Reading a nanobody interface against a DUF1492 protein

The target is a DUF1492 domain-containing protein from Eubacteriales, and the sequence used here may cover just one domain of it. The site is a helical surface where hydrophobic side chains lie among charged ones.

Target sequence: MTDKELSQQAKDYFAQIRKTDRLIQRLKGTVATLRSGLTSQSYELKPDKVQSSGAKNPLESTMIKILDLERQITARIDELATMRNDTFSMIKNVPDLDQQNILIGRYIQLKEWDDIAAELSFSPKWVLKLHGKALLEFYKGNQEFFEKRLKATCEG

Starting nanobody (VHH) sequence: DVQLVESGGGLVQAGGSLRVSCAASGRTFSLLAMGWFRQAPGKEREFVAAIIWSSGSTYYADSVKGRFTISRDSAKNTVYLQMNSLKPEDTAVYYCAAINRNRPPPSSLIDLIDYWGQGTQVTVSS

Predicted structure:
């Protein structure tokens, strides 16, 4: 119920966006590694290649892993797209435009604090001060959303 | 609730080319991937090619790499298999296959397939 606790709810929400994007990139990297392995296996002359055409197929087992990862990537992309749409709409509920621009720069555009400060012609110290106010105003402008989110977490 | 309809099979001489098509209808937004399997008489159904619906990434069995190309037309919800430099050993019934994004994978590629077409015969004569 304190302003610090409300701001932390907003901060945790924004952190989820960055974490989801990071996970997507890691999963894509894993897919790329597995795809490269398929090419390498095509050029190698190993004893397993002369085995009979049994149920075990290196292409098949790798394809199953890739398809499972692609399913996870698709789910995370859908999740991220929903969160980005909602987040951009929710940022518009912050009345101060400087605060909106800071939130967009940091959490939508994923920019560093110094870059945001330079773009807005603010000091880095002022950007951090406005960011603290912006988190609180983000919560207050979207209070019904955050209250539902807290309920779902407690009921889990 | 996805239906797959194949077309384009037929008879072709060795060295020739053929294109088979598979049109998807119904709840196509739920698809993760589409592809082709084939089954020659007396043999098990085997993987040929696949395309990931969202990314467009393609995968090929070693026996068809460089000769077959899988592609899609998103506006028509259709997948194509262009088969070039055909060999008699390519003779088979070719099945369109699709995977739903909502089902976790089982232990085999065949068991992963959620939707099958009826199959189209491709015959390559010597």
């Amino acid at each position: 119920m304190t302003d610090k606790e409300l701001s932390q709810q907003a901060k945790d929400y924004f952190a989820q966006i960055r974490k989801t994007d990071r996970l997507i990139q890691r999963l894509k990297g894993t897919v790329a590694t597995l795809r490269s392995g398929l090419t390498s296996q095509s050029y190698e002359l190993k004893p397993d290649k002369v085995q009979s055409s049994g149920a075990k197929n290196p292409l098949e087992s790798t394809m199953i892993k890739i398809l499972d990862l692609e399913r996870q990537i698709t789910a995370r992309i859908d999740e991220l797209a929903t969160m980005r749409n909602d987040t951009f709409s929710m940022i518009k509920n912050v009345p101060d435009l400087d605060q909106q621009n800071i939130l967009i720069g940091r959490y939508i555009q994923l920019k560093e604090w110094d870059d945001i400060a330079a773009e807005l012609s603010f000091s880095p110290k002022w950007v951090l001060k406005l960011h603290g106010k912006a988190l609180l105003e983000f919560y207050k402008g979207n209070q019904e959303f955050f209250e539902k989110r807290l309920k779902a977490t407690c009921e889990g | 609730d996805v239906q797959l309809v194949e077309s384009g099979g037929g008879l072709v001489q060795a060295g020739g080319s053929l294109r088979v098509s598979c049109a998807a209808s119904g709840r196509t937004f739920s698809l993760l991937a589409m592809g082709w399997f084939r089954q020659a008489p007396g043999k098990e159904r085997e993987f040929v090619a696949a395309i990931i619906w969202s990314s467009g990434s393609t995968y090929y069995a070693d026996s068809v790499k460089g000769r077959f190309t899988i592609s899609r037309d998103s506006a028509k919800n259709t997948v194509y298999l262009q088969m070039n430099s055909l060999k008699p050993e390519d003779t088979a019934v070719y099945y369109c296959a699709a995977i739903n994004r909502n089902r976790p994978p089982p232990s085999s590629l065949i068991d992963l397939i959620d939707y099958w077409g009826q199959g189209t015969q491709v015959t390559v004569s010597s």

Every structure and every effect on binding described here is predicted by computation, and none is measured. In the starting model, the binder meets the target with its three variable loops, CDR1, CDR2 and CDR3, and with framework residue Phe47. Each step makes one or two swaps in the best design so far, and all swaps are in the binder.

What does S57D in CDR2 do to the starting design? It is expected to help. The binder's Ser57 only brushes target Arg35, whereas aspartate rests against that arginine and forms a salt bridge with it. The new carboxylate also lies near the target's negative Glu70, but the attraction seems to outweigh the repulsion. Asp57 is carried forward.

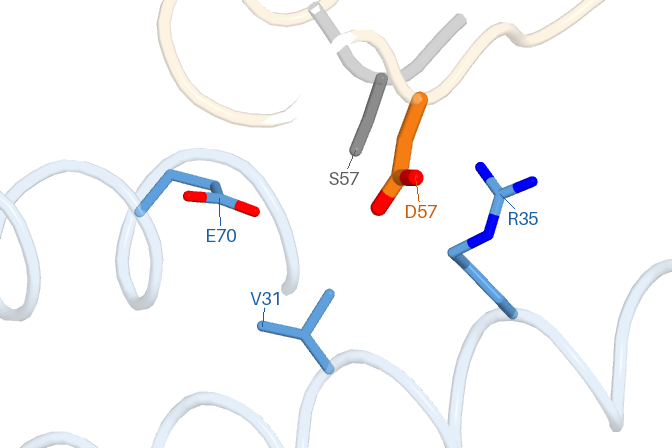
S57D is shown with target Val31, Arg35 and Glu70, with the old side chain in gray, the new one in orange and target residues in blue. Here and below, any dashes link polar atoms that lie close in one sampled model; the discussion ignores those that don't recur across predictions.

How do S54R in CDR2 and R101K in CDR3 fare together? The pair is predicted to be beneficial. Binder Ser54 hardly reaches target Glu70, but arginine forms a salt bridge with it and lies against target Ile73 and Lys28, despite sharing the lysine's charge. At binder position 101, lysine keeps the contact with target Thr74, though this model lacks the earlier salt bridge to Asp78. Arg54 is a plausible source of the gain, but neither swap is tested alone. Both are kept.

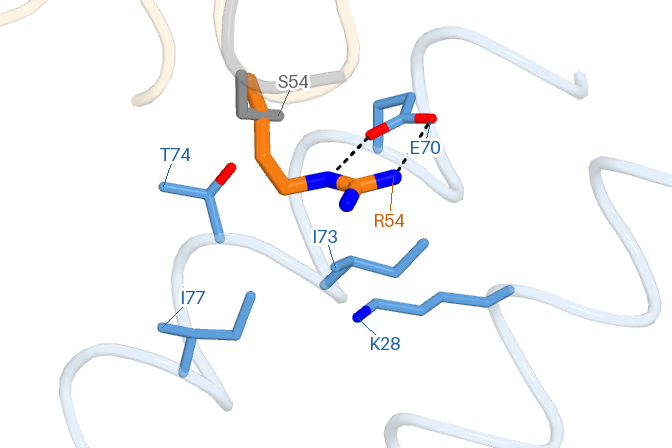
S54R appears with target Lys28, Glu70, Ile73, Thr74 and Ile77.

What if R54N and S55R move the arginine one place along CDR2? This is expected to hurt. Binder Arg55 replaces a serine that only grazes target Glu70, and takes over the salt bridge to it and the contacts with target Lys28 and Ile73. Binder Asn54 is left with a faint touch on target Thr74. The arginine's partners are so similar that they do not explain the loss, though its geometry may be better from position 54. Neither swap is kept.

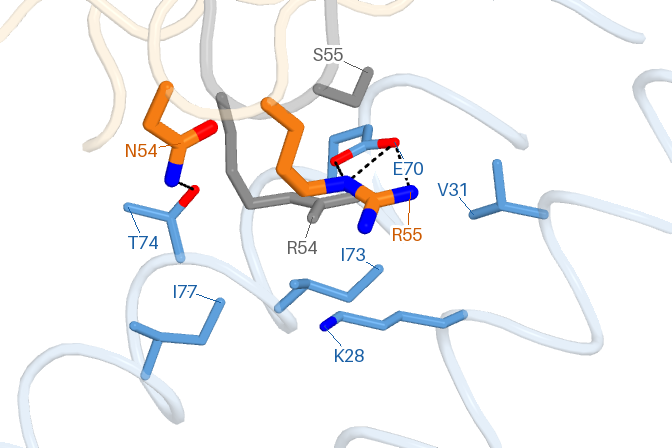
R54N and S55R are drawn with target Lys28, Val31, Glu70, Ile73, Thr74 and Ile77.

What comes of S55K in CDR2 with S108F in CDR3? The combination is predicted to be strongly deleterious. Both binder serines sit at the fringe of the interface, Ser55 by target Glu70 and Ser108 by target Glu60 and Ile64. The variant cannot be placed reliably on the target, so there are no new contacts to interpret, and either swap could be responsible. Both serines stay.

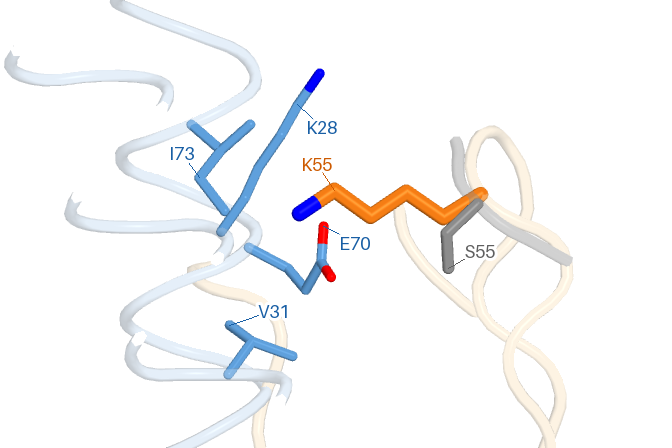
S55K, with the variant laid onto the earlier design's pose, is shown beside target Lys28, Val31, Glu70 and Ile73.

How does the design respond to A50M in CDR2 and R103S in CDR3? The predicted effect is neutral. Binder Ala50 scarcely meets target Met63, while methionine fits against both Met63 and Leu67. Binder position 103 skims target Arg71 as either arginine or serine. The added hydrophobic contact brings no evident net gain in this pairing, and the best design so far is unchanged.

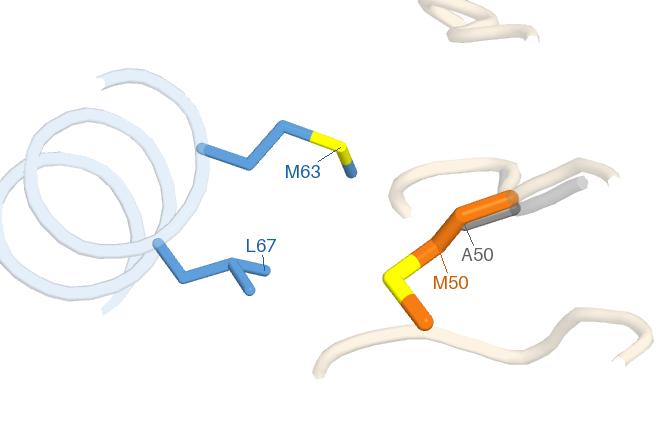
A50M is shown next to target Met63 and Leu67.

What about P105V in CDR3? It is expected to make little difference. The binder's proline sits against target Asp68, and valine does the same. Both are compact and nonpolar, which may be all this contact requires. Pro105 stays.

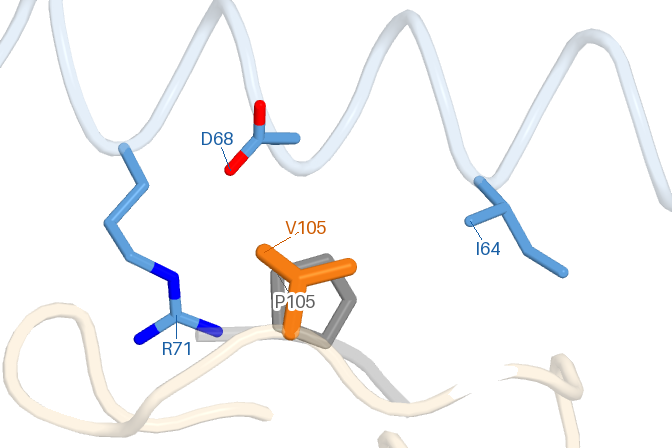
P105V appears with target Ile64, Asp68 and Arg71.

What happens when CDR3 takes both P104M and S107N? These swaps are predicted to be neutral. Before and after, binder position 104 makes only glancing contact with target Arg71, as does binder position 107 with target Ile64. Neither new side chain finds a firm partner, and neither is adopted.

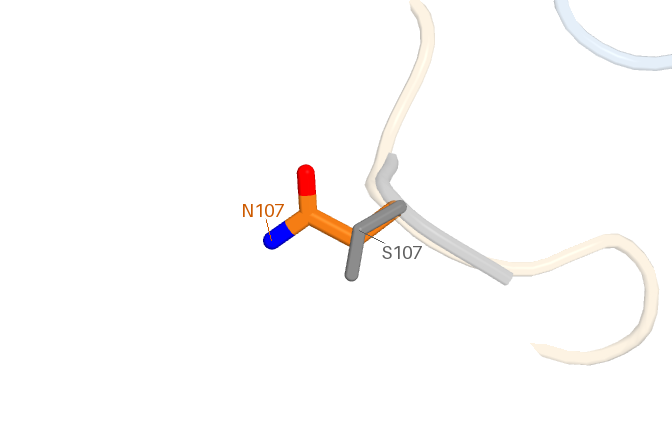
S107N is shown with no target residue close enough to be drawn.

How do the neighboring CDR2 swaps T58R and Y59R turn out? They are expected to hurt badly. In the best design so far, the backbone of binder Thr58 hydrogen-bonds to target Arg35. Binder Tyr59 also hydrogen-bonds to it and nestles against target Arg35, Leu38, Met63 and Ile66. The variant has no dependable binding arrangement, so the cause is uncertain. Removing the aromatic ring while putting two positive charges near a target arginine is a likely explanation. Both swaps are dropped.

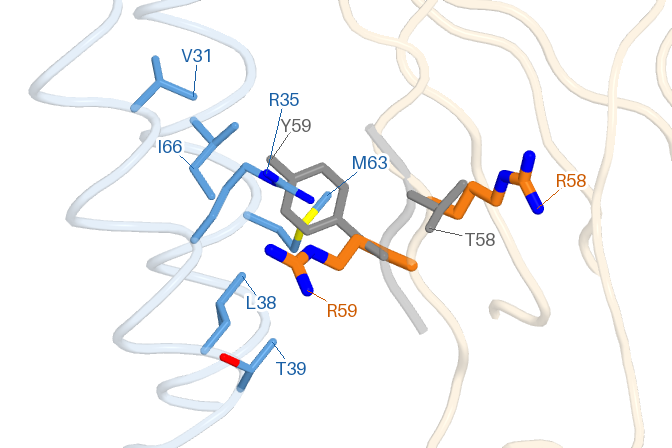
T58R and Y59R are drawn with target Val31, Arg35, Leu38, Thr39, Met63 and Ile66.

What is the effect of D57I in CDR2? It is predicted to be highly deleterious. Isoleucine still lies against target Arg35 and removes the charge repulsion with target Glu70, but it cannot complement the arginine's positive charge. Other contacts suffer too: binder Tyr59 loses its hydrogen bond to target Arg35, and binder Arg54 comes away from target Ile73. This suggests that Asp57 helps seat the whole loop, and it remains in place.

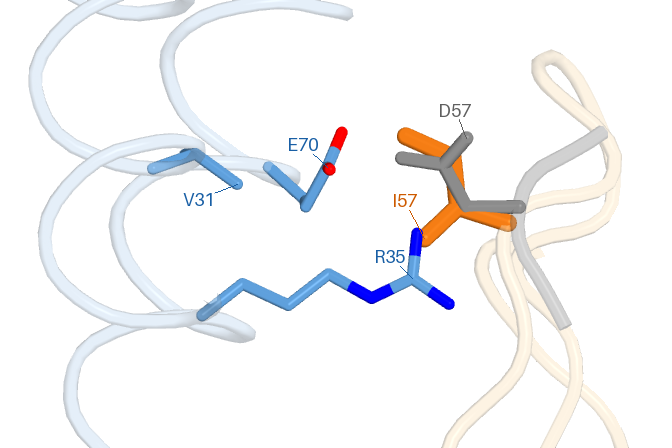
D57I is shown beside target Val31, Arg35 and Glu70.

What does S55T in CDR2 do alongside P105V in CDR3? Binding is expected to stay about the same. Threonine, like serine, only brushes target Glu70, and valine again preserves the contact with target Asp68. Binder Asp57 is no longer close to the like charge of target Glu70, but no clear benefit follows. The pair is set aside.

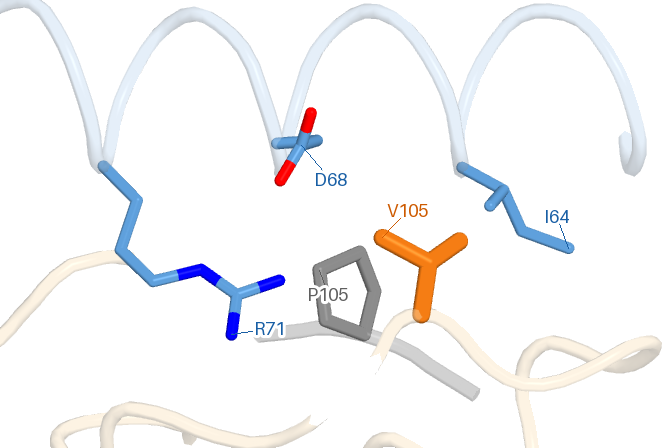
P105V is drawn with target Ile64, Asp68 and Arg71.

How does I52M in CDR2 fare? The prediction is neutral. Binder Ile52 leans on target Glu70, and the longer, more flexible methionine keeps that contact while also reaching target Leu67. As with methionine at binder position 50, extra contact with this leucine comes without a clear advantage. Ile52 is retained.

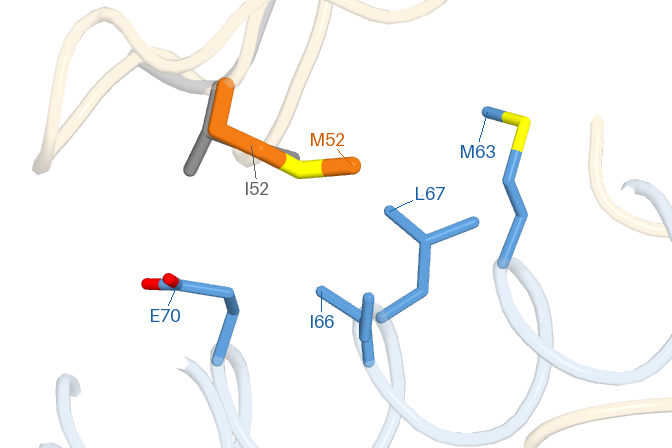
I52M appears with target Met63, Ile66, Leu67 and Glu70.

What follows from P106M and L112T, both in CDR3? Together they are expected to help. Binder position 106 just grazes target Ile64 as either proline or methionine. Binder Leu112, which rests on target Leu67 in the starting model, touches it only lightly by now, and threonine makes no consistent contact with the target. The contacts do not explain the gain. A change in loop shape or flexibility is possible, but neither swap can be credited alone. Both join the best design so far.

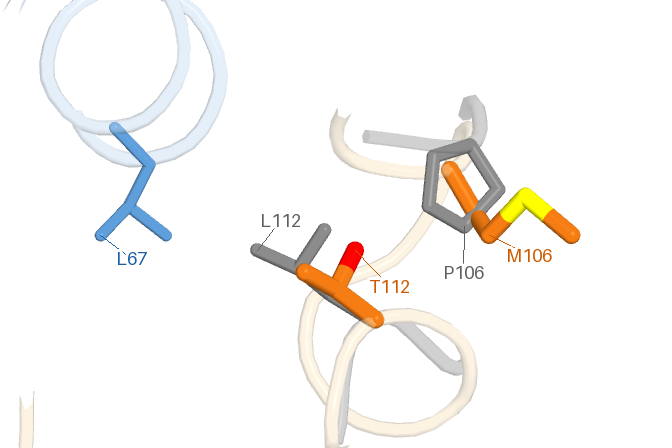
L112T and P106M are shown with target Leu67.

What does R103Q in CDR3 bring? It is predicted to be neutral. Arginine and glutamine alike make only marginal contact with target Arg71, so the binder's positive charge here seems to matter little. That agrees with the earlier variant carrying serine at this position. Arg103 stays.

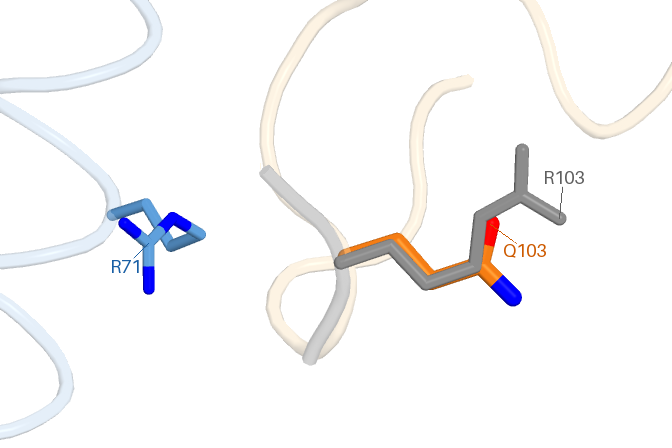
R103Q is drawn beside target Arg71.

How do P104D and S107L in CDR3 compare with the best design so far? They are expected neither to help nor to hurt. Binder Pro104 lightly touches target Asp68 and Arg71. Aspartate forms a salt bridge with the arginine but also approaches the negative Asp68, so the effects may cancel. Binder Leu107 skims target Glu60 and Ile64, much as serine skims Ile64, and binder Pro105 trades its contact with target Ile64 for one with Leu67. Neither swap is carried forward.

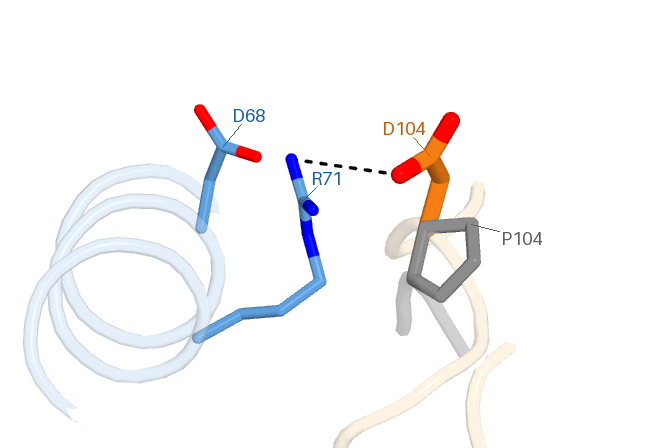
P104D is shown with target Asp68 and Arg71.

What does the CDR2 swap Y59R do on its own? It is expected to hurt severely. Arginine keeps the contact with target Met63 but loses the tyrosine's hydrogen bond to target Arg35 and its close fit against Arg35, Leu38 and Ile66. It also brings a positive charge near Arg35. This swap is therefore enough for a large predicted loss without T58R, whose own effect remains unknown. Tyr59 is kept.

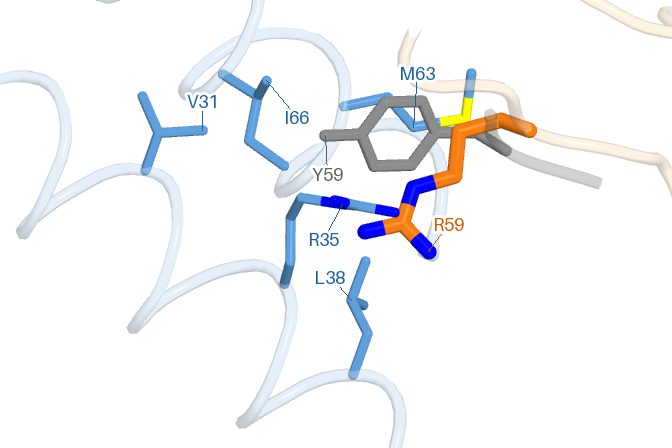
Y59R appears with target Val31, Arg35, Leu38, Met63 and Ile66.

What happens with A33T in CDR1? The swap is predicted to be strongly deleterious. Binder Ala33 has only slight contact with target Leu67, yet the threonine variant yields no trustworthy placement on the target. The contacts give no clear reason. A larger, branched side chain may crowd its neighbors in the binder and disturb the loops. Ala33 stays.

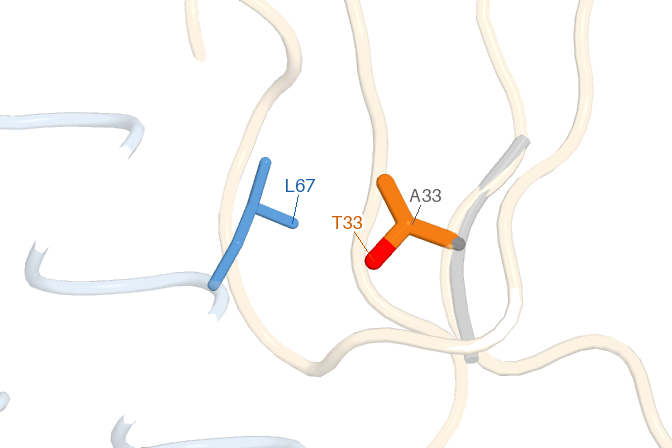
A33T, with the variant superimposed on the earlier design's pose, is shown near target Leu67.

What is the result of P104Y with S108R in CDR3? The pair is predicted to be neutral. The binder's proline and serine make only light contacts. In their place, Tyr104 lies against target Arg71 and hydrogen-bonds to it, while Arg108 rests on target Glu60 and forms a salt bridge. Binder Pro105 also gains contact with target Leu67, and binder Leu109 with target Ile64. These additions do not explain the flat outcome, although the cost of removing water from polar groups can offset the bonds they form. The swaps are not kept.

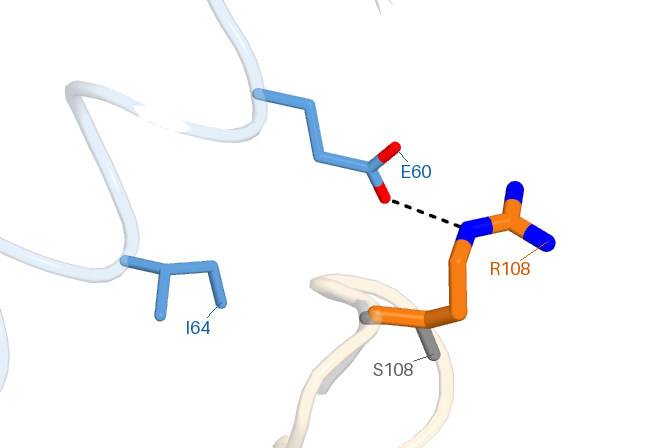
S108R is drawn with target Glu60 and Ile64.

The best design overall carries S54R, S57D, R101K, P106M and L112T. It is predicted to bind far better than the starting nanobody, and its interface is modelled with confidence.

Final nanobody sequence: DVQLVESGGGLVQAGGSLRVSCAASGRTFSLLAMGWFRQAPGKEREFVAAIIWRSGDTYYADSVKGRFTISRDSAKNTVYLQMNSLKPEDTAVYYCAAINKNRPPMSSLIDTIDYWGQGTQVTVSS

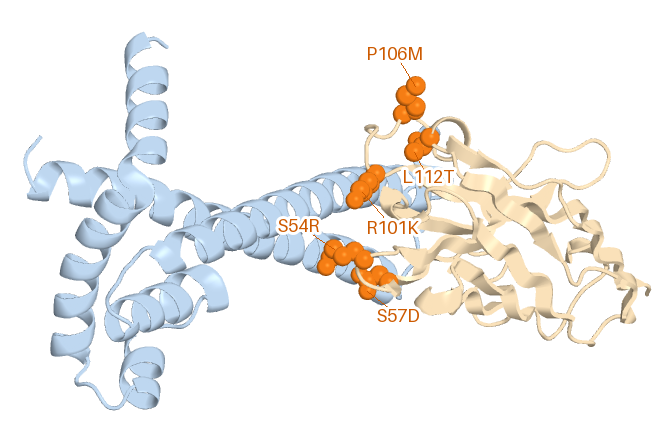
The whole final complex is shown with the target in pale blue, the binder in pale orange and the side chains that differ from the start as orange spheres.

The predictions favor a binder whose CDR2 matches the target's charges while covering the hydrophobic surface beside them. Around target Arg35, that means an acidic side chain at binder position 57, a backbone hydrogen bond from position 58, and a tyrosine at 59 that both hydrogen-bonds to the arginine and covers target Leu38, Met63 and Ile66. A long, positive arginine at binder position 54 suits target Glu70 and Ile73.

Hydrophobic binder residues carry much of the remaining modelled interface, though these four are never varied: Leu32 meets target Leu67, Glu70 and Arg71; Phe47 meets target Leu59 and Met63; Ile99 meets target Leu67; and Leu109 meets target Met63 and Glu60, with a backbone hydrogen bond to the glutamate. Proline or valine serves at binder position 105. Binder Lys101 lies against target Thr74 and, in the final model, does form a salt bridge with Asp78. Binder Met106 and Thr112 are favored as a pair, for reasons the contacts leave open.

The predictions argue against giving the binder arginine at 59, isoleucine at 57 or threonine at 33, and against the pairs R54N with S55R and S55K with S108F. Added contacts from binder positions 50, 52, 104 and 108 bring no clear gain in the variants tried, so the predictions put more weight on preserving the fit of CDR2 than on enlarging the interface.